Side-chain replacements in a minibinder against a Nostoc pentapeptide repeat protein

The target is a pentapeptide repeat-containing protein from the cyanobacterium Nostoc. Its binding site is a stretch of loops in which aromatic and aliphatic side chains lie among polar and charged ones.

Target sequence, possibly one domain of the protein: MEAEEVLQRYAAGQRNFCGVNLQGIYMRGVNLRGVNLSWADLSKASLMDVNLNEADLRGTCFKESFLILANLTEADLSYANFTSAYLTLANLSQTNLNQTNFTKANLTKANLTGARYLISTNLHQVIITDAIMPDGKVHSKMSLWKKTGICLKSWTKNGFYNCSHVKQ

Starting minibinder, 75 residues: EDRKKRKNPSQATKADLKQIAHLGDFILDLYVKKQGLKKPSPEIEKKIQELIDNADTPEEAIEALAEYKKEVEKL

The predicted pose of the binder on its target:
Amino acid sequence: MEAEEVLQRYAAGQRNFCGVNLQGIYMRGVNLRGVNLSWADLSKASLMDVNLNEADLRGTCFKESFLILANLTEADLSYANFTSAYLTLANLSQTNLNQTNFTKANLTKANLTGARYLISTNLHQVIITDAIMPDGKVHSKMSLWKKTGICLKSWTKNGFYNCSHVKQ
Amino acid sequence: EDRKKRKNPSQATKADLKQIAHLGDFILDLYVKKQGLKKPSPEIEKKIQELIDNADTPEEAIEALAEYKKEVEKL
Repeated sequence: MEAEEVLQRYAAGQRNFCGVNLQGIYMRGVNLRGVNLSWADLSKASLMDVNLNEADLRGTCFKESFLILANLTEADLSYANFTSAYLTLANLSQTNLNQTNFTKANLTKANLTGARYLISTNLHQVIITDAIMPDGKVHSKMSLWKKTGICLKSWTKNGFYNCSHVKQ
Repeated sequence: EDRKKRKNPSQATKADLKQIAHLGDFILDLYVKKQGLKKPSPEIEKKIQELIDNADTPEEAIEALAEYKKEVEKL
């Protein structure tokens, strides 16, 4: 399905795109608020500044997608796959992250305020520099573990950017 | 007050974020037109991300993108 068709159907009031194949699609800056893309394939998609506010994205595949500045506020991202996705400045506030896979994702400067179940996600090799964490506090760019020489417990135990990979 | 403690991009205002998004989108469209492509390559999207990742403030991100826009204009 092509971007023009998605936008035409959305403008006509369609919200159910469950399971659709949108691999590699280009939909920058489009408004898809409240859409159901659960179990869809959006791998390698170009989605900069897309509006997916309140979307149903359960089990959606975002592998290697570009979601820079995307609005994912209040989306259901349970079981979604963001392996190697680019989420710089994305707004993930108030999302459901139950069992979400962020392996190798770039969440630099992302907003995770009020996101639920982050501890249950796969964060192996994730980048979360300067992200706003679920409690609303900013995760400092390397400053915490550089200042103390100690990685934060969540970083070393849960596969965050692991200080131990900097071996001597 | 801390002059060096200006907001980093993660703490940018909504207006700052819209400007960053506008610049990023403009660069991608301009590059595609200049290169005769149908779609931007992943390399350009990664470059935009890198410029934002490396910025310490919203103003730095905007400046870096504006400079990169000038480079793309010369292609």

All structures and effects on binding described here are computed, not measured in an experiment.

At the start, the binder's first helix lies against target Leu69, Leu89, Asp49, Met48 and Arg28. The following loop meets target Tyr26, and the second helix runs from target Ser46 and Phe66 past Tyr86 to Lys109. Each candidate is made from the best design so far, called the incumbent, and is compared with it.

1. The Ala21Tyr variant is thought to leave this binder far less able to bind the target. In the first helix, Ala21 rests its methyl group against target Asp49, whereas the tyrosine version has no reliable predicted placement. A likely reading is that the helix passes too close to the target here to admit an aromatic ring. The starting design remains the incumbent.

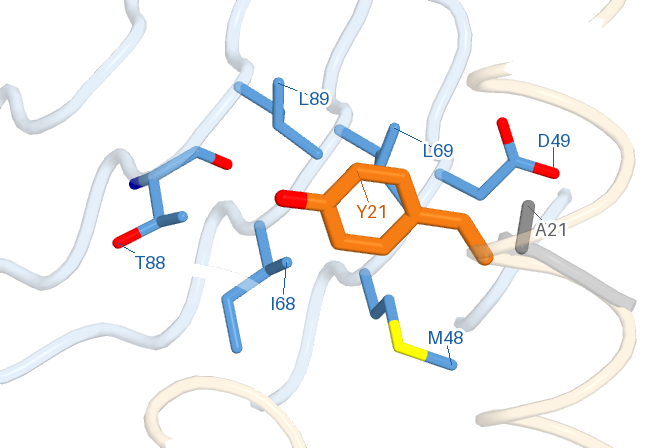
Ala21Tyr is laid onto the earlier design's pose near target Met48, Asp49 and Leu69, with the old side chain gray, the new one orange and target residues blue. Each close-up shows one of several predicted models, with close polar atoms joined by dashes; a bond that most other predictions lack is treated as absent in the text.

2. Against the target, the candidate combining Ala21Ile and Leu28Ile is predicted to perform far worse than the incumbent. Both positions are in the first helix, where Ala21 touches target Asp49 and Leu28 lies against target Arg28 and Met48. No dependable complex emerges after the change. Isoleucine branches next to the backbone and could crowd either spot, but the two effects cannot be separated, and neither replacement is kept.

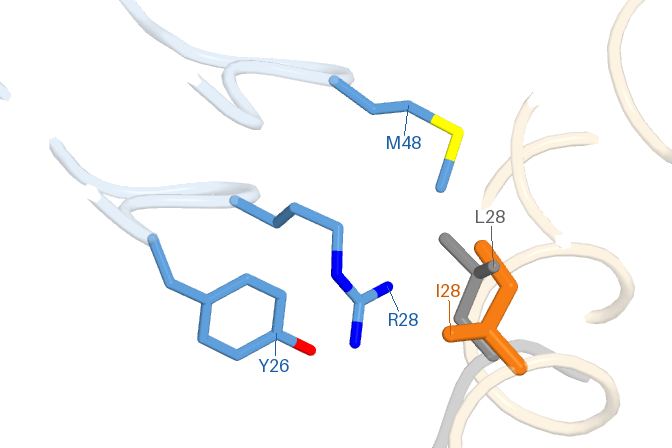
Leu28Ile is shown with target Tyr26, Arg28 and Met48.

3. Per the model, Pro9Met together with Asp53His probably impairs recognition of the target severely. Binder Pro9, in a loop, has no consistent partner at this stage. Asp53, in the second helix, hydrogen-bonds to target Thr88 and Asn106, touches Thr108 and makes a backbone hydrogen bond with Lys109. The candidate cannot be placed with confidence and is dropped. Disruption of the aspartate's polar network is the more plausible cause, though it is not tested alone.

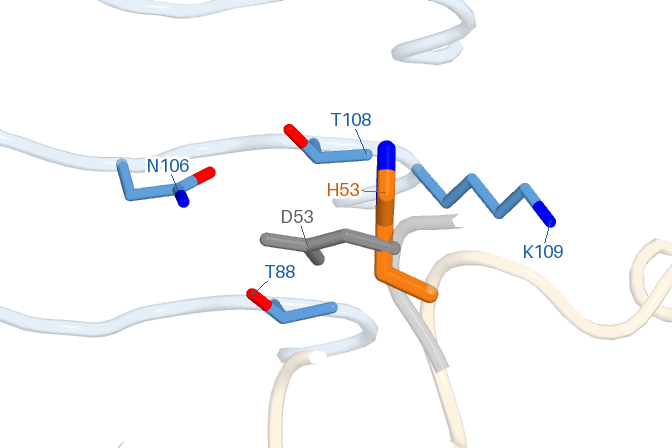
Asp53His is shown among target Thr88, Asn106, Thr108 and Lys109.

4. With Ala12Tyr, predicted binding comes out stronger than for the incumbent. The loop alanine makes no lasting contact, while the tyrosine reaches target Leu89 and Lys109. Its ring presumably covers the leucine and the hydrocarbon part of the lysine, enough to outweigh binder Ile20 losing touch with target Leu89. This candidate becomes the incumbent.

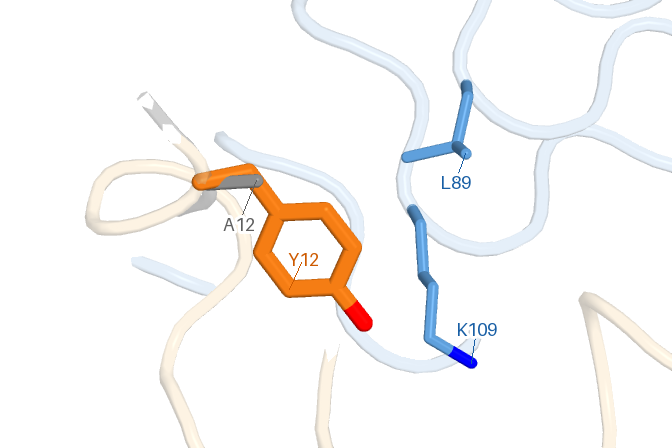
Ala12Tyr is shown beside target Leu89 and Lys109.

5. The Asp25Lys variant is expected to leave the binder much less able to bind the target. Asp25, in the first helix, forms a salt bridge with target Arg28. Lysine puts a positive charge where the arginine's negative partner was, which may explain why no convincing bound arrangement is found. Asp25 stays.

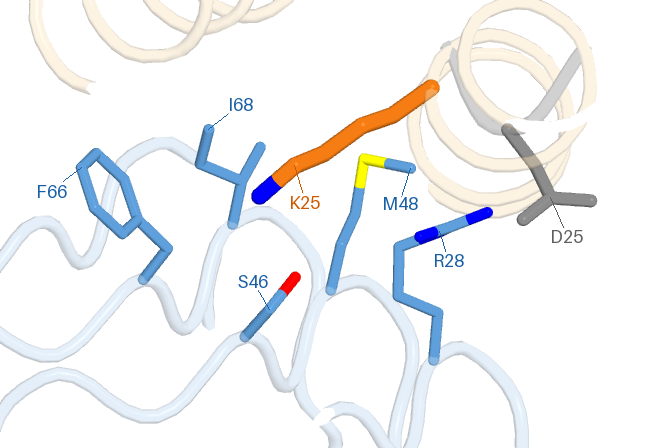
Asp25Lys is overlaid on the earlier design's pose near target Arg28, Ser46 and Met48.

6. The candidate carrying Ser10Lys and Lys39Pro is modelled as performing worse against the target than the incumbent. At binder loop position 10, lysine keeps the contact that serine now makes with target Ile132 and adds a hydrogen bond to the backbone of target Gly136. In the loop between the helices, Pro39 meets target Tyr26 as Lys39 does, and elsewhere binder Pro9 gains target Val138. These contacts do not explain the decline. Both replacements are discarded.

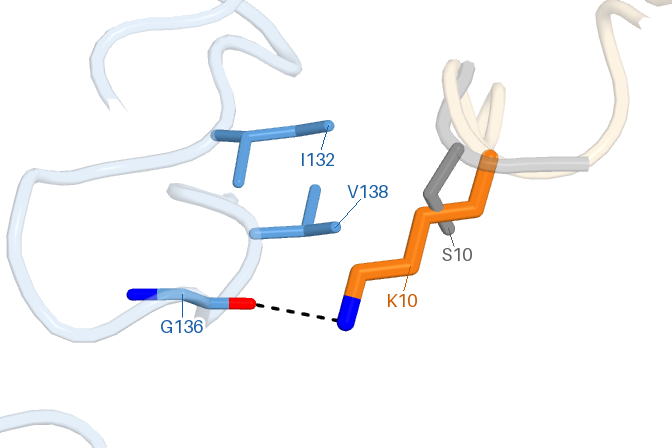
Ser10Lys is shown with target Ile132, Gly136 and Val138.

7. According to the model, Asp25Arg probably does great harm to recognition of the target. The first helix again gives up its salt bridge from Asp25 to target Arg28, and the binder's position becomes uncertain. Since lysine and arginine fare alike, charge reversal is the simplest inference, although their length may also matter. The incumbent is unchanged.

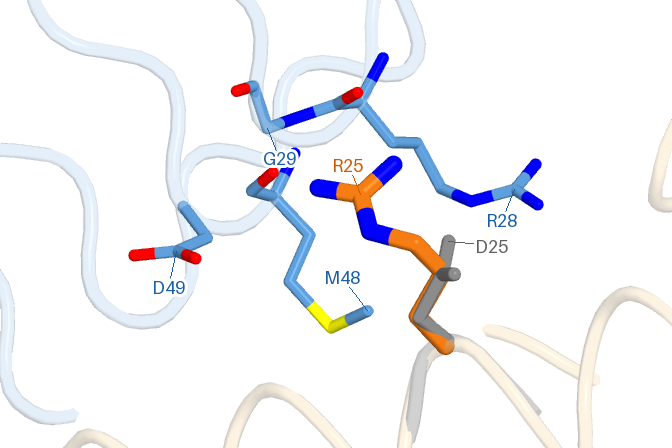
Asp25Arg is superimposed on the earlier design's pose near target Arg28, Gly29, Met48 and Asp49.

8. With Lys39Arg, computed binding comes out about equal to the incumbent's. The arginine preserves this loop position's contact with target Tyr26, touches target Gly24, and hydrogen-bonds to the target backbone at Gly24 and Lys44. Such bonds may do little more than replace those that the same groups make with water. The incumbent keeps Lys39.

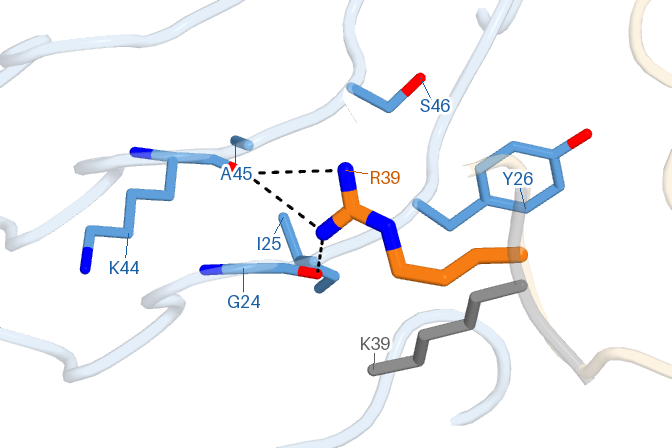
Lys39Arg is shown with target Gly24, Tyr26 and Lys44.

9. Pairing Leu17Met with Glu45His is predicted to leave the binder far less able to bind the target. Leu17, in the first helix, nestles against target Leu69 and Leu89, while Glu45, in the second, hydrogen-bonds to target Ser46 and lies along Phe66. The candidate yields no trustworthy complex. Flexible methionine might fit the leucines less well, or histidine might fail to reach the serine, but either could be responsible. Neither is carried forward.

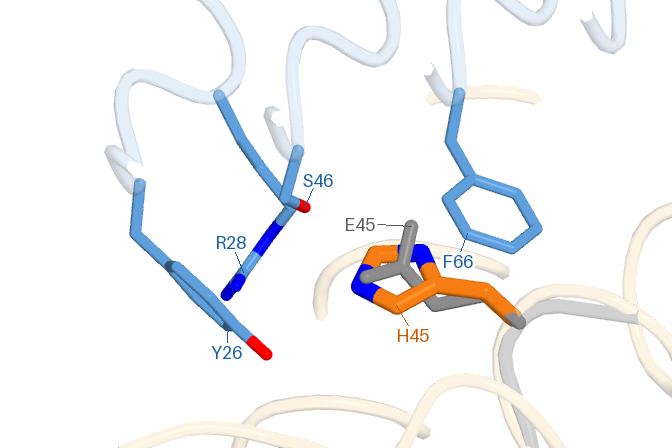
Glu45His is laid onto the earlier design's pose near target Tyr26, Arg28, Ser46 and Phe66.

10. Against the target, the variant with Asn8His and Lys46Val is expected to perform better than the incumbent. In the loop before the first helix, His8 retains the asparagine's contact with target Val138 and adds a hydrogen bond to the backbone of target Asp130. In the second helix, Val46 meets target Phe66 and Tyr86 just as the lysine does, but a compact, uncharged side chain may suit those rings better. The credit cannot be divided, and both replacements join Ala12Tyr in the new incumbent.

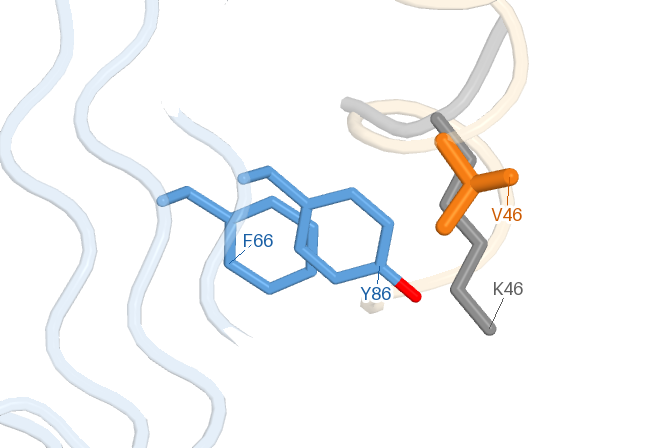
Lys46Val is shown against target Phe66 and Tyr86.

11. Per the model, Asp29Ala probably impairs recognition of the target. Asp29, in the first helix, also forms a salt bridge with target Arg28, whereas alanine only grazes Arg28 and Tyr26. Binder Val32 picks up target Tyr26 and binder Ile48 picks up target Met48, while binder Leu17 loses target Leu69. The new packing apparently cannot make up for these losses, so Asp29 is retained.

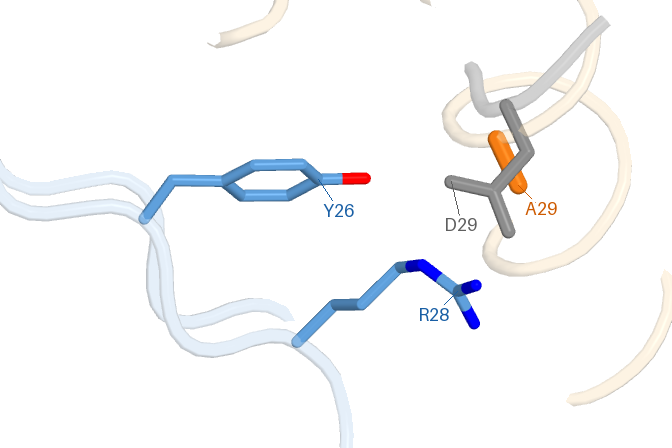
Asp29Ala is shown with target Tyr26 and Arg28.

12. With Glu45Phe and Val46Trp, modelled binding comes out far weaker than for the incumbent. Both original residues of the second helix touch target Phe66, with Glu45 also bonding to target Ser46 and Val46 meeting target Tyr86. Aromatic side chains might seem a natural match for this patch, yet the candidate has no well-defined bound position. Excess bulk, the loss of the hydrogen bond or both may be the cause. The incumbent stands.

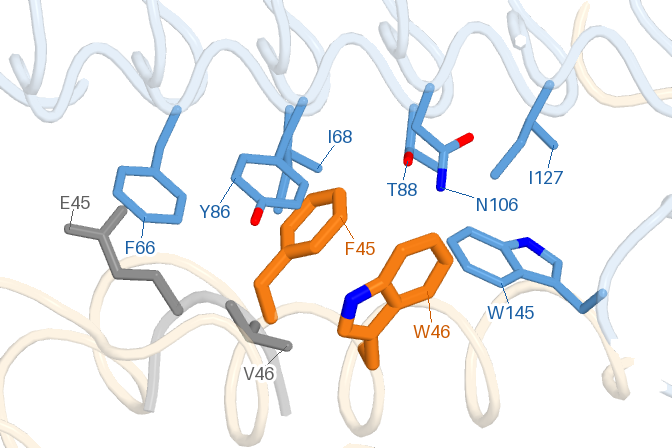
Glu45Phe and Val46Trp are shown with target residues including Phe66, Ile68 and Tyr86.

13. The Ile52Gln variant is computed to be much less able to bind the target. Ile52, in the second helix, sits against target Thr88 and Leu89 and makes a backbone hydrogen bond with Lys109. With glutamine, the binder cannot be reliably positioned. An amide is probably costly to bury against this largely nonpolar spot, and Ile52 stays.

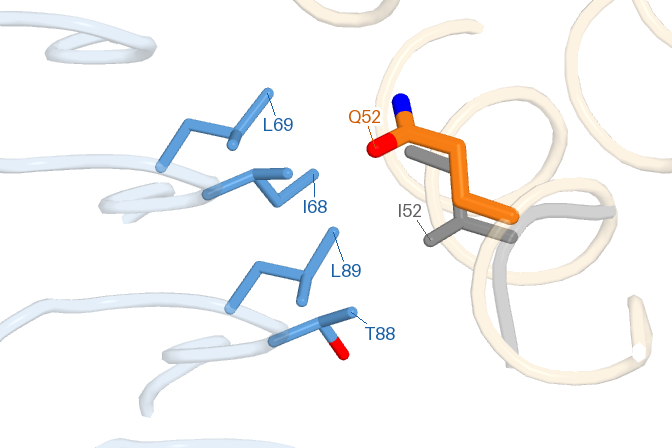
Ile52Gln is overlaid on the earlier design's pose near target Ile68, Leu69, Thr88 and Leu89.

14. Against the target, the Gln49Val variant is predicted to outperform the incumbent. Gln49, in the second helix, contacts target Ile68 and Tyr86 and hydrogen-bonds to target Asn106. Valine keeps the packing and gives up the bond, which suggests that a nonpolar match to this surface is worth more than the amide's polar link. The replacement is adopted.

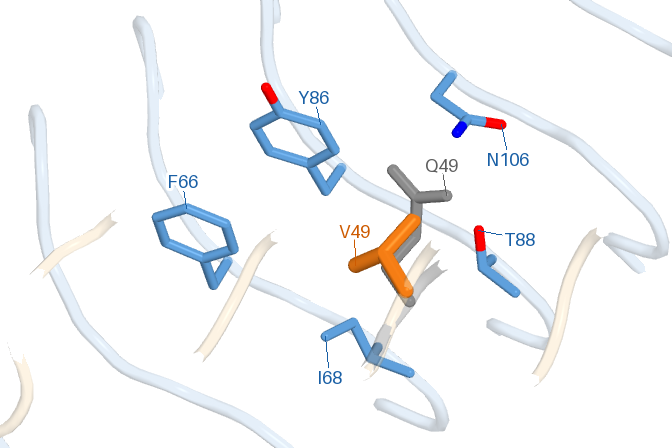
Gln49Val is shown with target Ile68, Tyr86 and Asn106.

15. In the model, Pro9Ala combined with Val46Asn probably weakens recognition of the target. Binder loop residue Pro9 by now lies against target Lys109 and Asp130, while alanine touches target Ile132 instead. In the second helix, Asn46 keeps the contact with target Phe66 but trades packing against Tyr86 for a hydrogen bond to it. Binder Tyr12 regains a lapsed contact with target Lys109, and binder Val49 gains target Phe66. A looser loop or a polar group on the aromatic patch could outweigh these additions. Neither replacement is kept.

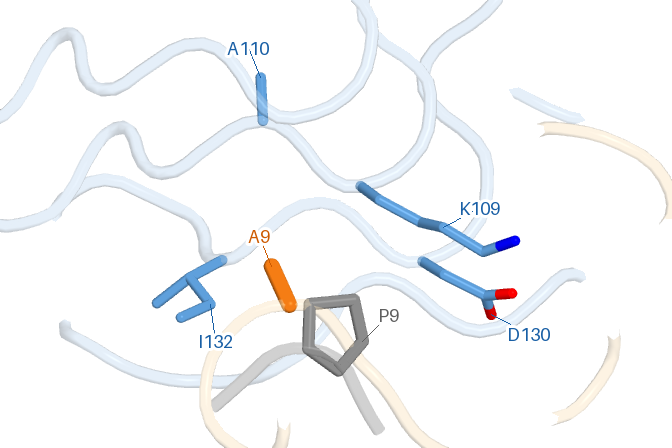
Pro9Ala is shown with target Lys109, Asp130 and Ile132.

The best design overall is candidate 14, which carries Asn8His, Ala12Tyr, Lys46Val and Gln49Val. It is predicted to bind far better than the starting design, and its interface is modelled with confidence.

Final sequence: EDRKKRKHPSQYTKADLKQIAHLGDFILDLYVKKQGLKKPSPEIEVKIVELIDNADTPEEAIEALAEYKKEVEKL

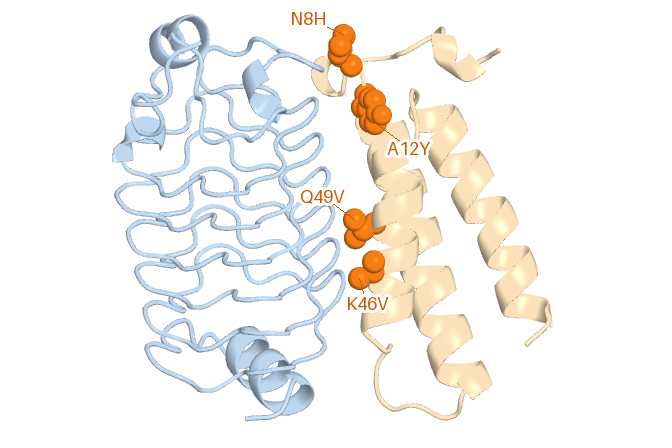
The whole final complex is shown with the target pale blue, the binder pale orange and the side chains that differ from the start as orange spheres.

For this target, the predictions favor compact nonpolar side chains along the binder's second helix: Val46 and Val49 over target Phe66, Ile68 and Tyr86, and Ile52 against target Thr88 and Leu89. Single replacements support this at positions 49 and 52, whereas position 46 is only ever changed alongside another. Binder Leu17 and Ile20 extend the nonpolar cover to target Leu69, and a tyrosine at binder position 12 is favored for reaching target Leu89. Nearby, binder His8 touches target Val138, although its hydrogen bond is absent from the final complex.

Around that packing, the predictions favor acidic side chains at binder positions 25 and 29, facing target Arg28. Less directly, they support keeping binder Glu45 for target Ser46 and binder Asp53 for target Thr88 and Asn106. In the binder, they disfavor positive charge at 25, a bulky ring at 21, a polar amide at 52, and large aromatics at 45 and 46 together. Extra hydrogen bonds do not reliably improve predicted binding, and matching each side chain's size, charge and polarity to the surface opposite appears to matter more.